# A minibinder against an HNH endonuclease, edit by edit

The starting design is a 63-residue minibinder whose two helices, joined by a loop, sit against a largely helical face of an HNH endonuclease from Prevotellaceae.

Target sequence: MADHQHDPNANNLWTYFQNVINWAITNFDPRHFKKIMKGLDWALYYDMFRDKTLDTVALSRQISTLMRDGDIQRQQGIIPYVLTGDERELDLRAFPDDIKLAVWEEQGHKCAICGKEMDYEFMEGDHITPWKEGGRTVKENCQMLCRECNRRKSDK

Starting binder: QDEEDEEFEEFEEEAVEEFIEQFPEYFDEDDEDDYEDIAEFFLDFFNFFLKFLLEFLEERRRR

A model of the two together, with the target as the first chain:
């Protein structure tokens, strides 16, 4: 009920509710995705995307691939992510401290980009190949960066 | 509050029955876990509707 139709009588509310349900099940098949469809703010996504044509076949393939991604820790963030593009929805696996410490030592306690020497607590683990480009959360894909270089790269 | 909880559960059961009638292709009675997951998904919409309806009725009462 966040659009220009501010008639909140019960019939209009019921119609809106029906539109949200039908939009959700048409674009995301609950028979395949039910476990990650529960608890979502479907009215929000309906309001945002109701006027856009979604490629449901491509979405289904993308969602199925993401459901098998071992670096995604929040399965219920997959549909929000495919709709909004916001990787924060996925709660992607961060490098554990033992990997980060090993890489920090191997880098001589220096940022992999600018070469500044910093204590471990002032550096951040970063994917050399970004997750969206297929990078995995493994030591071989970990570099340690200072905050400035990490933010400039923006694909942490 | 046990009576309110039982009454609300009865409404949810009736809502699930309506969703089964409206969207039968999504419910598989032979897979209990699948059935429960599908029912919970549809109940999200029912509970969303009730929340908006109650807020609507309270807004009109306060005017």
């Amino acid at each position: 009920m966040a659009d220009h139709q501010h008639d909140p009588n019960a019939n209009n509310l019921w119609t809106y509710f029906q539109n949200v349900i039908n939009w959700a099940i048409t674009n995301f098949d609950p028979r395949h995705f039910k476990k990650i469809m529960k608890g979502l703010d479907w009215a929000l996504y309906y309001d945002m995307f109701r006027d856009k044509t979604l490629d449901t076949v491509a979405l289904s393939r993308q969602i199925s691939t993401l459901m098998r991604d071992g670096d995604i820790q929040r399965q219920q963030g997959i549909i929000p992510y495919v709709l909004t593009g916001d990787e924060r929805e996925l709660d992607l696996r961060a490098f554990p401290d033992d990997i980060k410490l090993a890489v920090w030592e191997e880098q001589g306690h220096k940022c992999a980009i600018c070469g500044k020497e910093m204590d471990y607590e002032f550096m951040e683990g970063d994917h050399i190949t970004p997750w969206k480009e297929g990078g995995r959360t493994v030591k071989e894909n970990c570099q340690m960066l200072c905050r400035e270089c990490n933010r400039r790269k923006s694909d942490k | 509050q046990d009576e309110e909880d039982e009454e609300f559960e009865e409404f949810e059961e009736e809502a699930v029955e309506e969703f089964i009638e409206q969207f039968p292709e999504y419910f598989d009675e032979d897979d209990e876990d699948d059935y429960e997951d599908i029912a919970e998904f549809f109940l999200d919409f029912f509970n969303f509707f009730l929340k908006f309806l109650l807020e609507f009725l309270e807004e009109r009462r306060r005017r």

The second helix supplies most of the interface. Its Phe41, Phe42, Phe45 and Phe49 cover a hydrophobic strip that includes target Leu13, Phe17, Ile21 and Ile25, helped by binder Phe19, Phe23 and Tyr26. Beside the strip, binder Asp34, Asp37 and Glu40 form salt bridges with target Lys34, Lys35 and Lys38.

Every structure and binding outcome here is computed, and nothing is measured. Each round edits the parent sequence, meaning the best design so far.

## Round 1: D34P+F56Y

The binder with D34P+F56Y is predicted to be a far weaker hit than the parent sequence. In the parent, binder Asp34 pairs with target Lys34, and binder Phe56 rests on target Asn9. The variant cannot be placed reliably, so its contacts are unknown. Proline removes a charge and can disrupt a helix, making it a plausible but unproven cause. The parent stays.

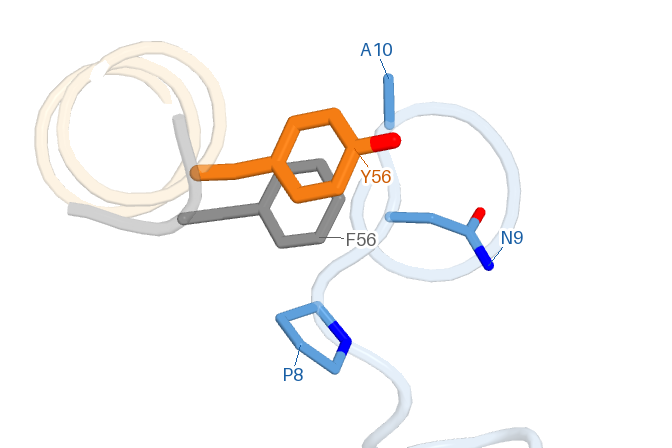
F56Y near target Pro8, Asn9 and Ala10, with the old side chain gray, the new one orange and target residues blue. Dashes in these pictures mark polar contacts in a single prediction; only those that persist from model to model count as bonds in the text.

## Round 2: E25H+F49M

On a quick pass, E25H+F49M seems to hurt predicted binding. Binder loop position 25 only grazes target Arg31 with either side chain. Binder Met49 keeps target Trp14 and Phe17 but loses Leu13, while binder Phe52 picks up the Phe17 contact that binder Phe19 drops. A flexible methionine may cover this patch less fully than a ring. Neither edit is kept.

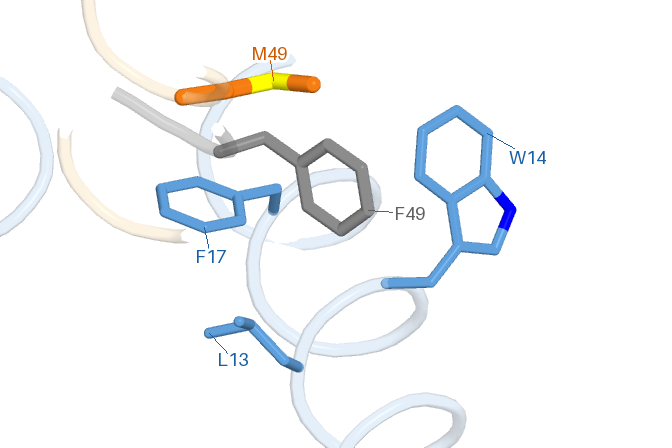
F49M with target Leu13, Trp14 and Phe17.

## Round 3: F41Y+F46V

F41Y+F46V, when placed in the parent sequence, shifts predicted binding very unfavorably. Binder Phe41 normally nestles against target Ile25, Pro30 and Met37, whereas binder Phe46 only brushes target Phe17. No dependable pose emerges for the variant. A hydroxyl may be costly to bury, and valine is a poor helix former, so either edit could contribute. Both are dropped.

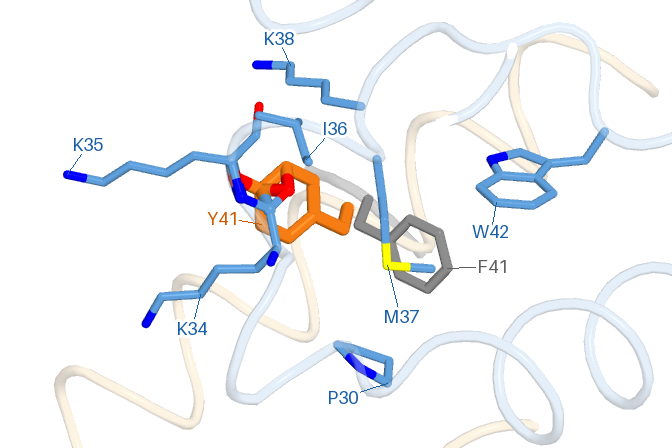
F41Y among target Pro30, Lys34, Met37 and Trp42.

## Round 4: F49Q+F52A

F49Q+F52A: a much worse binder in the prediction. The parent's Phe49 lies across target Leu13, Trp14 and Phe17, and its Phe52 just reaches that leucine. The variant's placement is uncertain, but a polar glutamine and a small alanine would probably leave this greasy surface poorly covered. The parent stands.

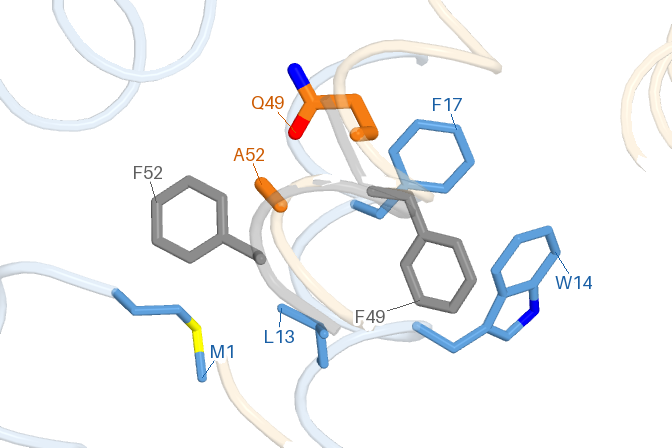
F49Q+F52A laid onto the parent's pose, near target Leu13, Trp14 and Phe17.

## Round 5: F45V+F49M

F45V+F49M is predicted to weaken binding to the target. Binder Val45 retains target Phe17, Ile21 and Trp42 but no longer reaches Val20 or Ala24. Binder Met49 touches only target Phe17, and the hydrogen bond from binder Gln22 to target Gln18 disappears. Thinner packing in the middle of the interface is the likely cost, and the pair is discarded.

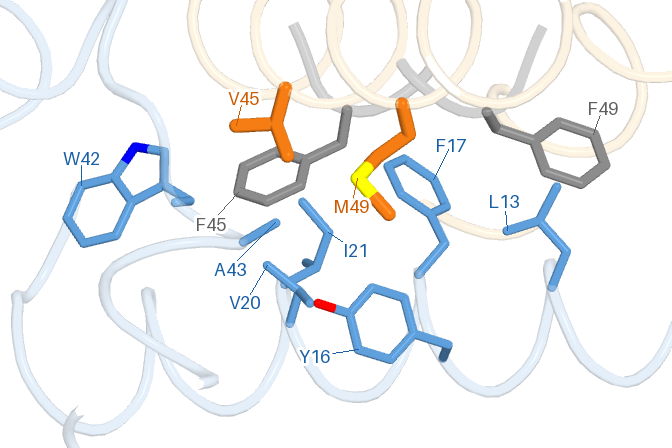
F45V+F49M with target Leu13, Phe17, Val20, Ile21 and Trp42.

## Round 6: F48A+F56Y

The binder with F48A+F56Y is predicted to be a stronger hit than the parent sequence. Where binder Phe56 simply leans on target Asn9, Tyr56 both contacts and hydrogen-bonds to target Asp7 and Asn9. Its hydroxyl suits this polar edge. Binder Ala48 gives up the old ring's contact with target Ala43.

The hydrogen bonds are an attractive explanation, though neither edit is tested alone. Tyrosine's presence here also points toward proline as the trouble in round 1. Both edits enter the parent sequence.

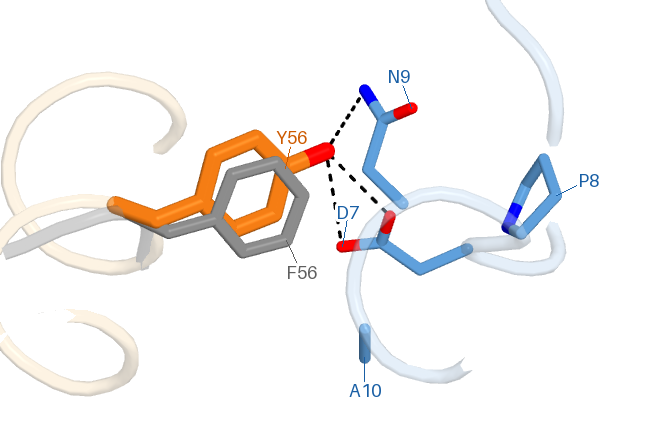
F56Y with target Asp7, Pro8, Asn9 and Ala10.

## Round 7: D37Y+L57E

At first look, D37Y+L57E seems to hurt modelled binding badly. Binder Tyr37 lies against target Lys34 and Lys35 but cannot replace aspartate's salt bridges to Lys35 and Lys38. Binder position 57 has no stable contact before or after. Binder Tyr56 gains packing and a backbone hydrogen bond at target Pro8, apparently too little to offset the lost charge pairing. Neither edit carries forward.

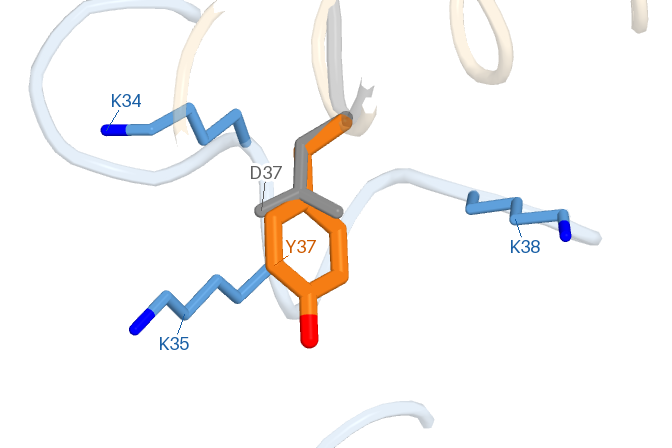
D37Y with target Lys34, Lys35 and Lys38.

## Round 8: Y26W+L53D

Placed in the parent sequence, Y26W+L53D shifts computed binding sharply for the worse. The parent's loop Tyr26 fits against target Ile25, Pro30 and Arg31, and its Leu53 meets target Ala10. Without a trustworthy pose, the cause stays open: tryptophan may be too bulky, or aspartate may put charge on a nonpolar contact. The parent is retained.

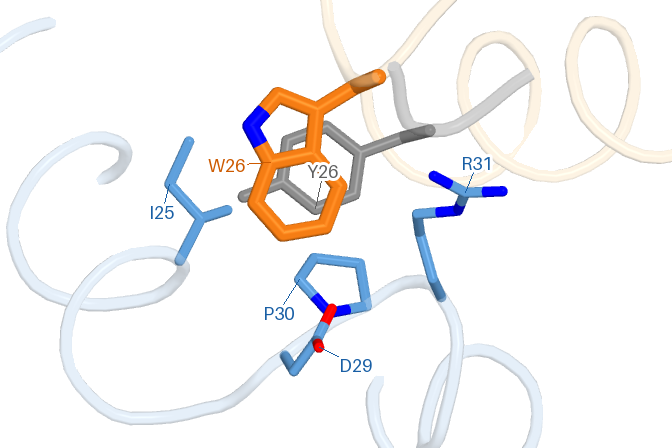
Y26W with target Ile25, Asp29, Pro30 and Arg31.

## Round 9: Q22Y+F41R

Q22Y+F41R: a far worse predicted binder. In this parent, Gln22 on the first helix hardly meets target Gln18, while binder Phe41 sits among target Ile25, Pro30, Met37 and Trp42. The variant has no reliable placement. As with tyrosine in round 3, added polarity at binder position 41 is a reasonable suspect, and nearby target lysines could repel arginine. Both edits are set aside.

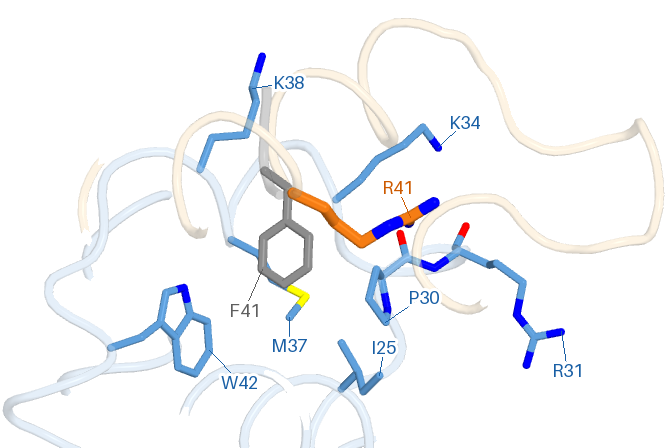
F41R laid onto the parent's pose, among target Ile25, Pro30, Met37 and Trp42.

## Round 10: F42W+F46P

F42W+F46P is expected to weaken binding greatly. Binder Phe42 covers target Ile21 and Ile25 in the parent, and binder Phe46 has no consistent partner. The variant's contacts cannot be read with confidence. Even without touching the target, a mid-helix proline could distort the main binding helix, and tryptophan could add crowding. Neither is adopted.

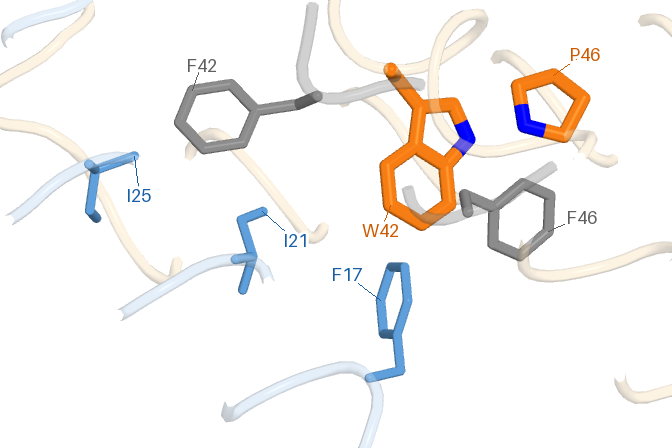
F42W+F46P laid onto the parent's pose, near target Phe17, Ile21 and Ile25.

## Round 11: F45V+L53V

The binder with F45V+L53V is a weaker predicted hit than the parent sequence. Binder Val45 trades target Ala24 for Phe17, and binder Val53 leaves target Ala10 to skim Leu13. Elsewhere, binder Phe41 and Phe46 gain target Ala24 and Phe17 respectively, while binder Phe52 loses target Leu13. This repacking seems not to compensate for the shorter side chains, and the parent stays.

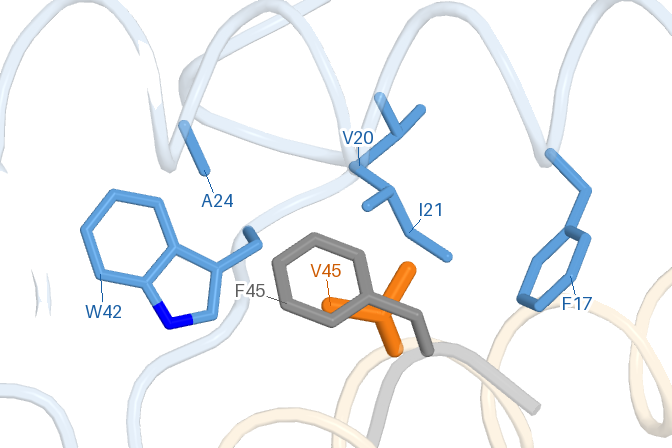
F45V with target Phe17, Val20, Ile21, Ala24 and Trp42.

## Round 12: F45L+F49D

A quick pass on F45L+F49D suggests severe harm to predicted binding. The parent's rings at these positions span the target strip from Leu13 to Ala24. No convincing pose remains to inspect, but aspartate would be expensive to strip of water against target Leu13, Trp14 and Phe17. Leucine's share is unresolved, and both edits are dropped.

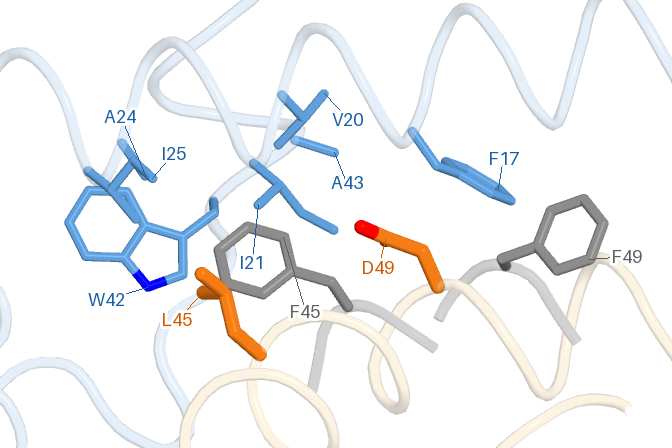
F45L+F49D with target Phe17, Val20, Ile21, Ala24 and Trp42.

## Round 13: E25Q+D44F

E25Q+D44F, introduced into the parent sequence, shifts modelled binding unfavorably. Binder Gln25 gains a hydrogen bond through its backbone to target Arg31. Binder Phe44 settles against the target loop at Gly39 and Leu40, but sacrifices aspartate's hydrogen bond to the Gly39 backbone. That loop may prefer a polar partner to extra hydrophobic surface. The parent is unchanged.

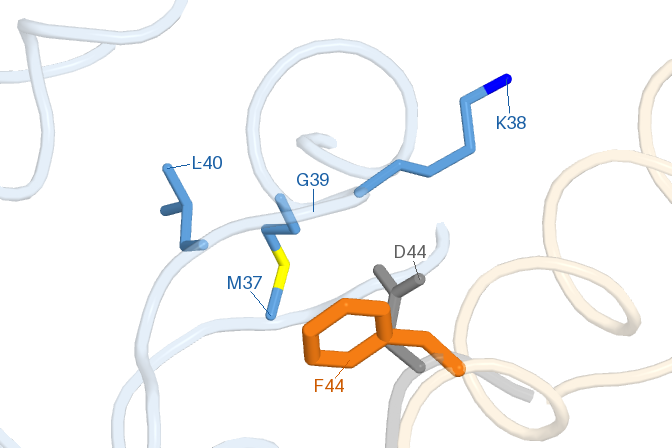
D44F with target Met37, Lys38, Gly39 and Leu40.

## Round 14: E25L+F49I

E25L+F49I: a much worse binder, as computed. The parent's Glu25 makes only glancing contact with target Arg31, so suspicion falls on its Phe49, which covers target Leu13, Trp14 and Phe17. The variant cannot be positioned confidently. Together with the methionine variants, this suggests that the site values a broad, flat ring beyond hydrophobicity alone. Neither edit is kept.

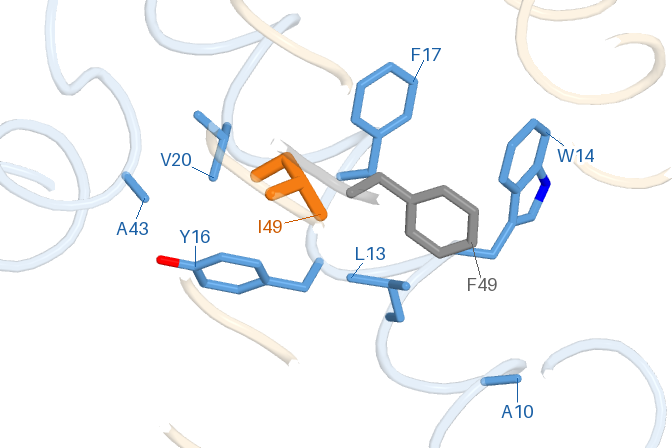
F49I with target Leu13, Trp14 and Phe17 and their neighbors.

## Round 15: Y26F+F45L

Y26F+F45L weakens predicted binding to the target. Binder Phe26 preserves tyrosine's contacts with target Ile25, Pro30 and Arg31. Binder Leu45 holds target Ile21 and Trp42 but loses Val20 and Ala24. The visible loss is thus at position 45, where leucine, like valine, probably underfills the pocket. The parent stands.

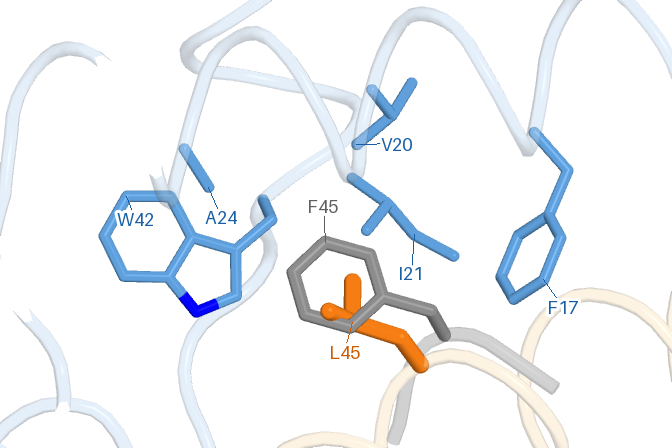
F45L with target Phe17, Val20, Ile21, Ala24 and Trp42.

## Round 16: D34H+D44I

The binder with D34H+D44I is modelled as a far weaker hit than the parent sequence. The edits remove the carboxylates that pair with target Lys34 and accept a hydrogen bond from the target Gly39 backbone. Losing these polar anchors together may explain why no credible pose is found, though their separate costs are unknown. Both edits are discarded.

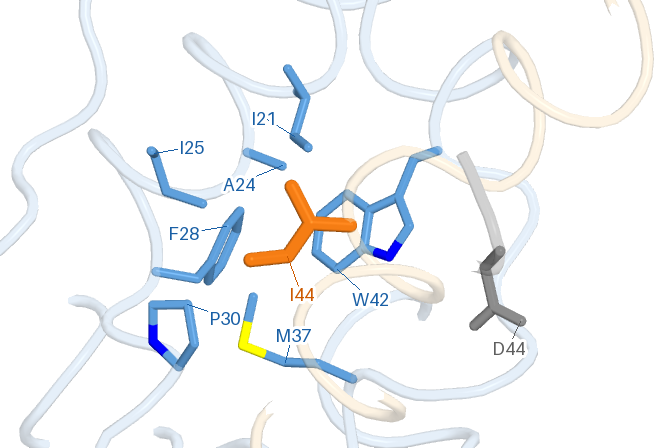
D44I laid onto the parent's pose, with target Ile25, Phe28, Pro30, Met37 and Trp42.

## Round 17: F11M+F52L

On a quick pass, F11M+F52L seems to help predicted binding. Binder Leu52 keeps the old ring's contact with target Leu13 and adds Phe17, so a smaller side chain may fit this part of the strip better. Binder position 11, on the first helix, has no lasting target contact in either form, although an indirect contribution is possible. Both edits join the parent sequence.

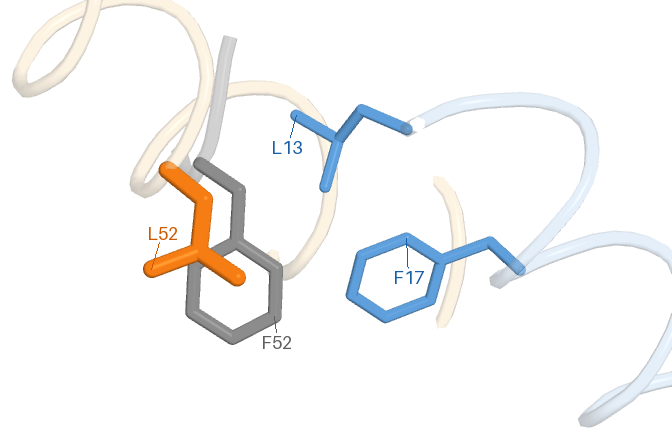
F52L with target Leu13 and Phe17.

## Round 18: D34E+A48G

D34E+A48G, when placed in the parent sequence, shifts predicted binding very unfavorably. Binder Glu34 still pairs with target Lys34, but binder Asp37 loses its salt bridges to target Lys35 and Lys38. Binder Ala48 touches target Phe17 in this parent, and glycine loses that contact.

New packing, of binder Ile38 on target Arg31 and binder Phe45 on target Phe17 and Ala24, does not make up the difference. The longer acid may disturb the charge network, or glycine may loosen the helix. Neither edit is kept.

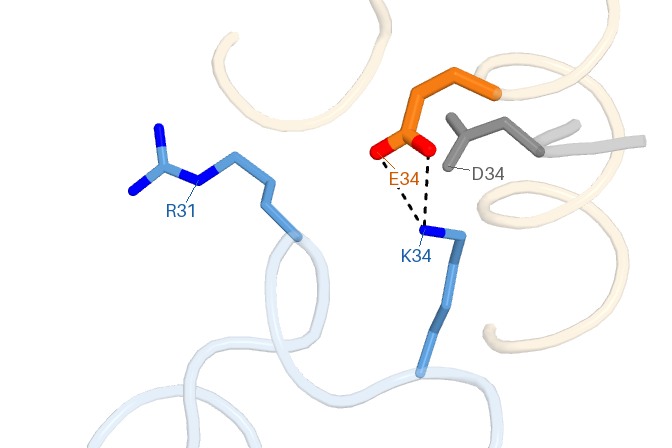
D34E with target Arg31 and Lys34.

## The resulting design

The best design overall carries F11M+F48A+F52L+F56Y. It is predicted to bind far better than the start, with a confidently modelled interface.

Final sequence: QDEEDEEFEEMEEEAVEEFIEQFPEYFDEDDEDDYEDIAEFFLDFFNAFLKLLLEYLEERRRR

In this complex, binder Tyr56 hydrogen-bonds to target Asn9 and rests against Asp7. Binder Leu57 also meets target His4, and binder Arg60 forms a salt bridge with target Asp7.

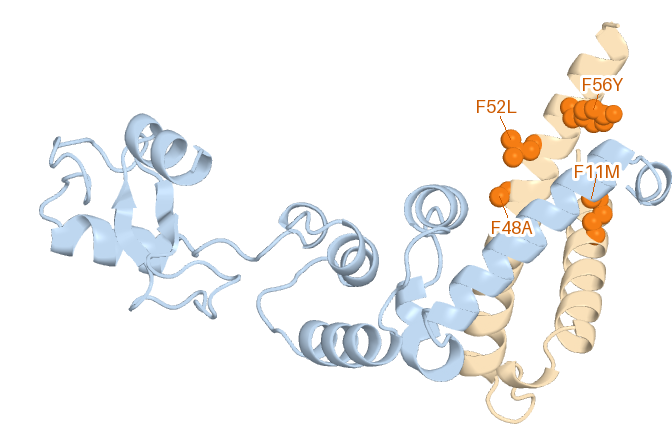
The whole final complex, with the target pale blue, the binder pale orange and side chains that differ from the start as orange spheres.

## What this target wants from a binder

The predictions favor a helix that lays phenylalanines at binder positions 41, 45 and 49 along the target's hydrophobic strip, supported by binder Phe19, Phe23, Tyr26 and Phe42. Alongside that core, the favored design uses smaller nonpolar side chains: Ala48, Leu52 and Leu53.

At the edges, the predictions favor matched polar groups. Binder Asp34, Asp37 and Glu40 face the target's lysines, binder Asp44 meets the target Gly39 backbone, and binder Tyr56 offers a hydroxyl near target Asp7 and Asn9.

Because edits come in pairs, each single-position preference is an inference. Taken together, the predictions argue against shrinking the central rings or making them polar, trading the acidic anchors for bulk, and placing proline or glycine in the binding helix.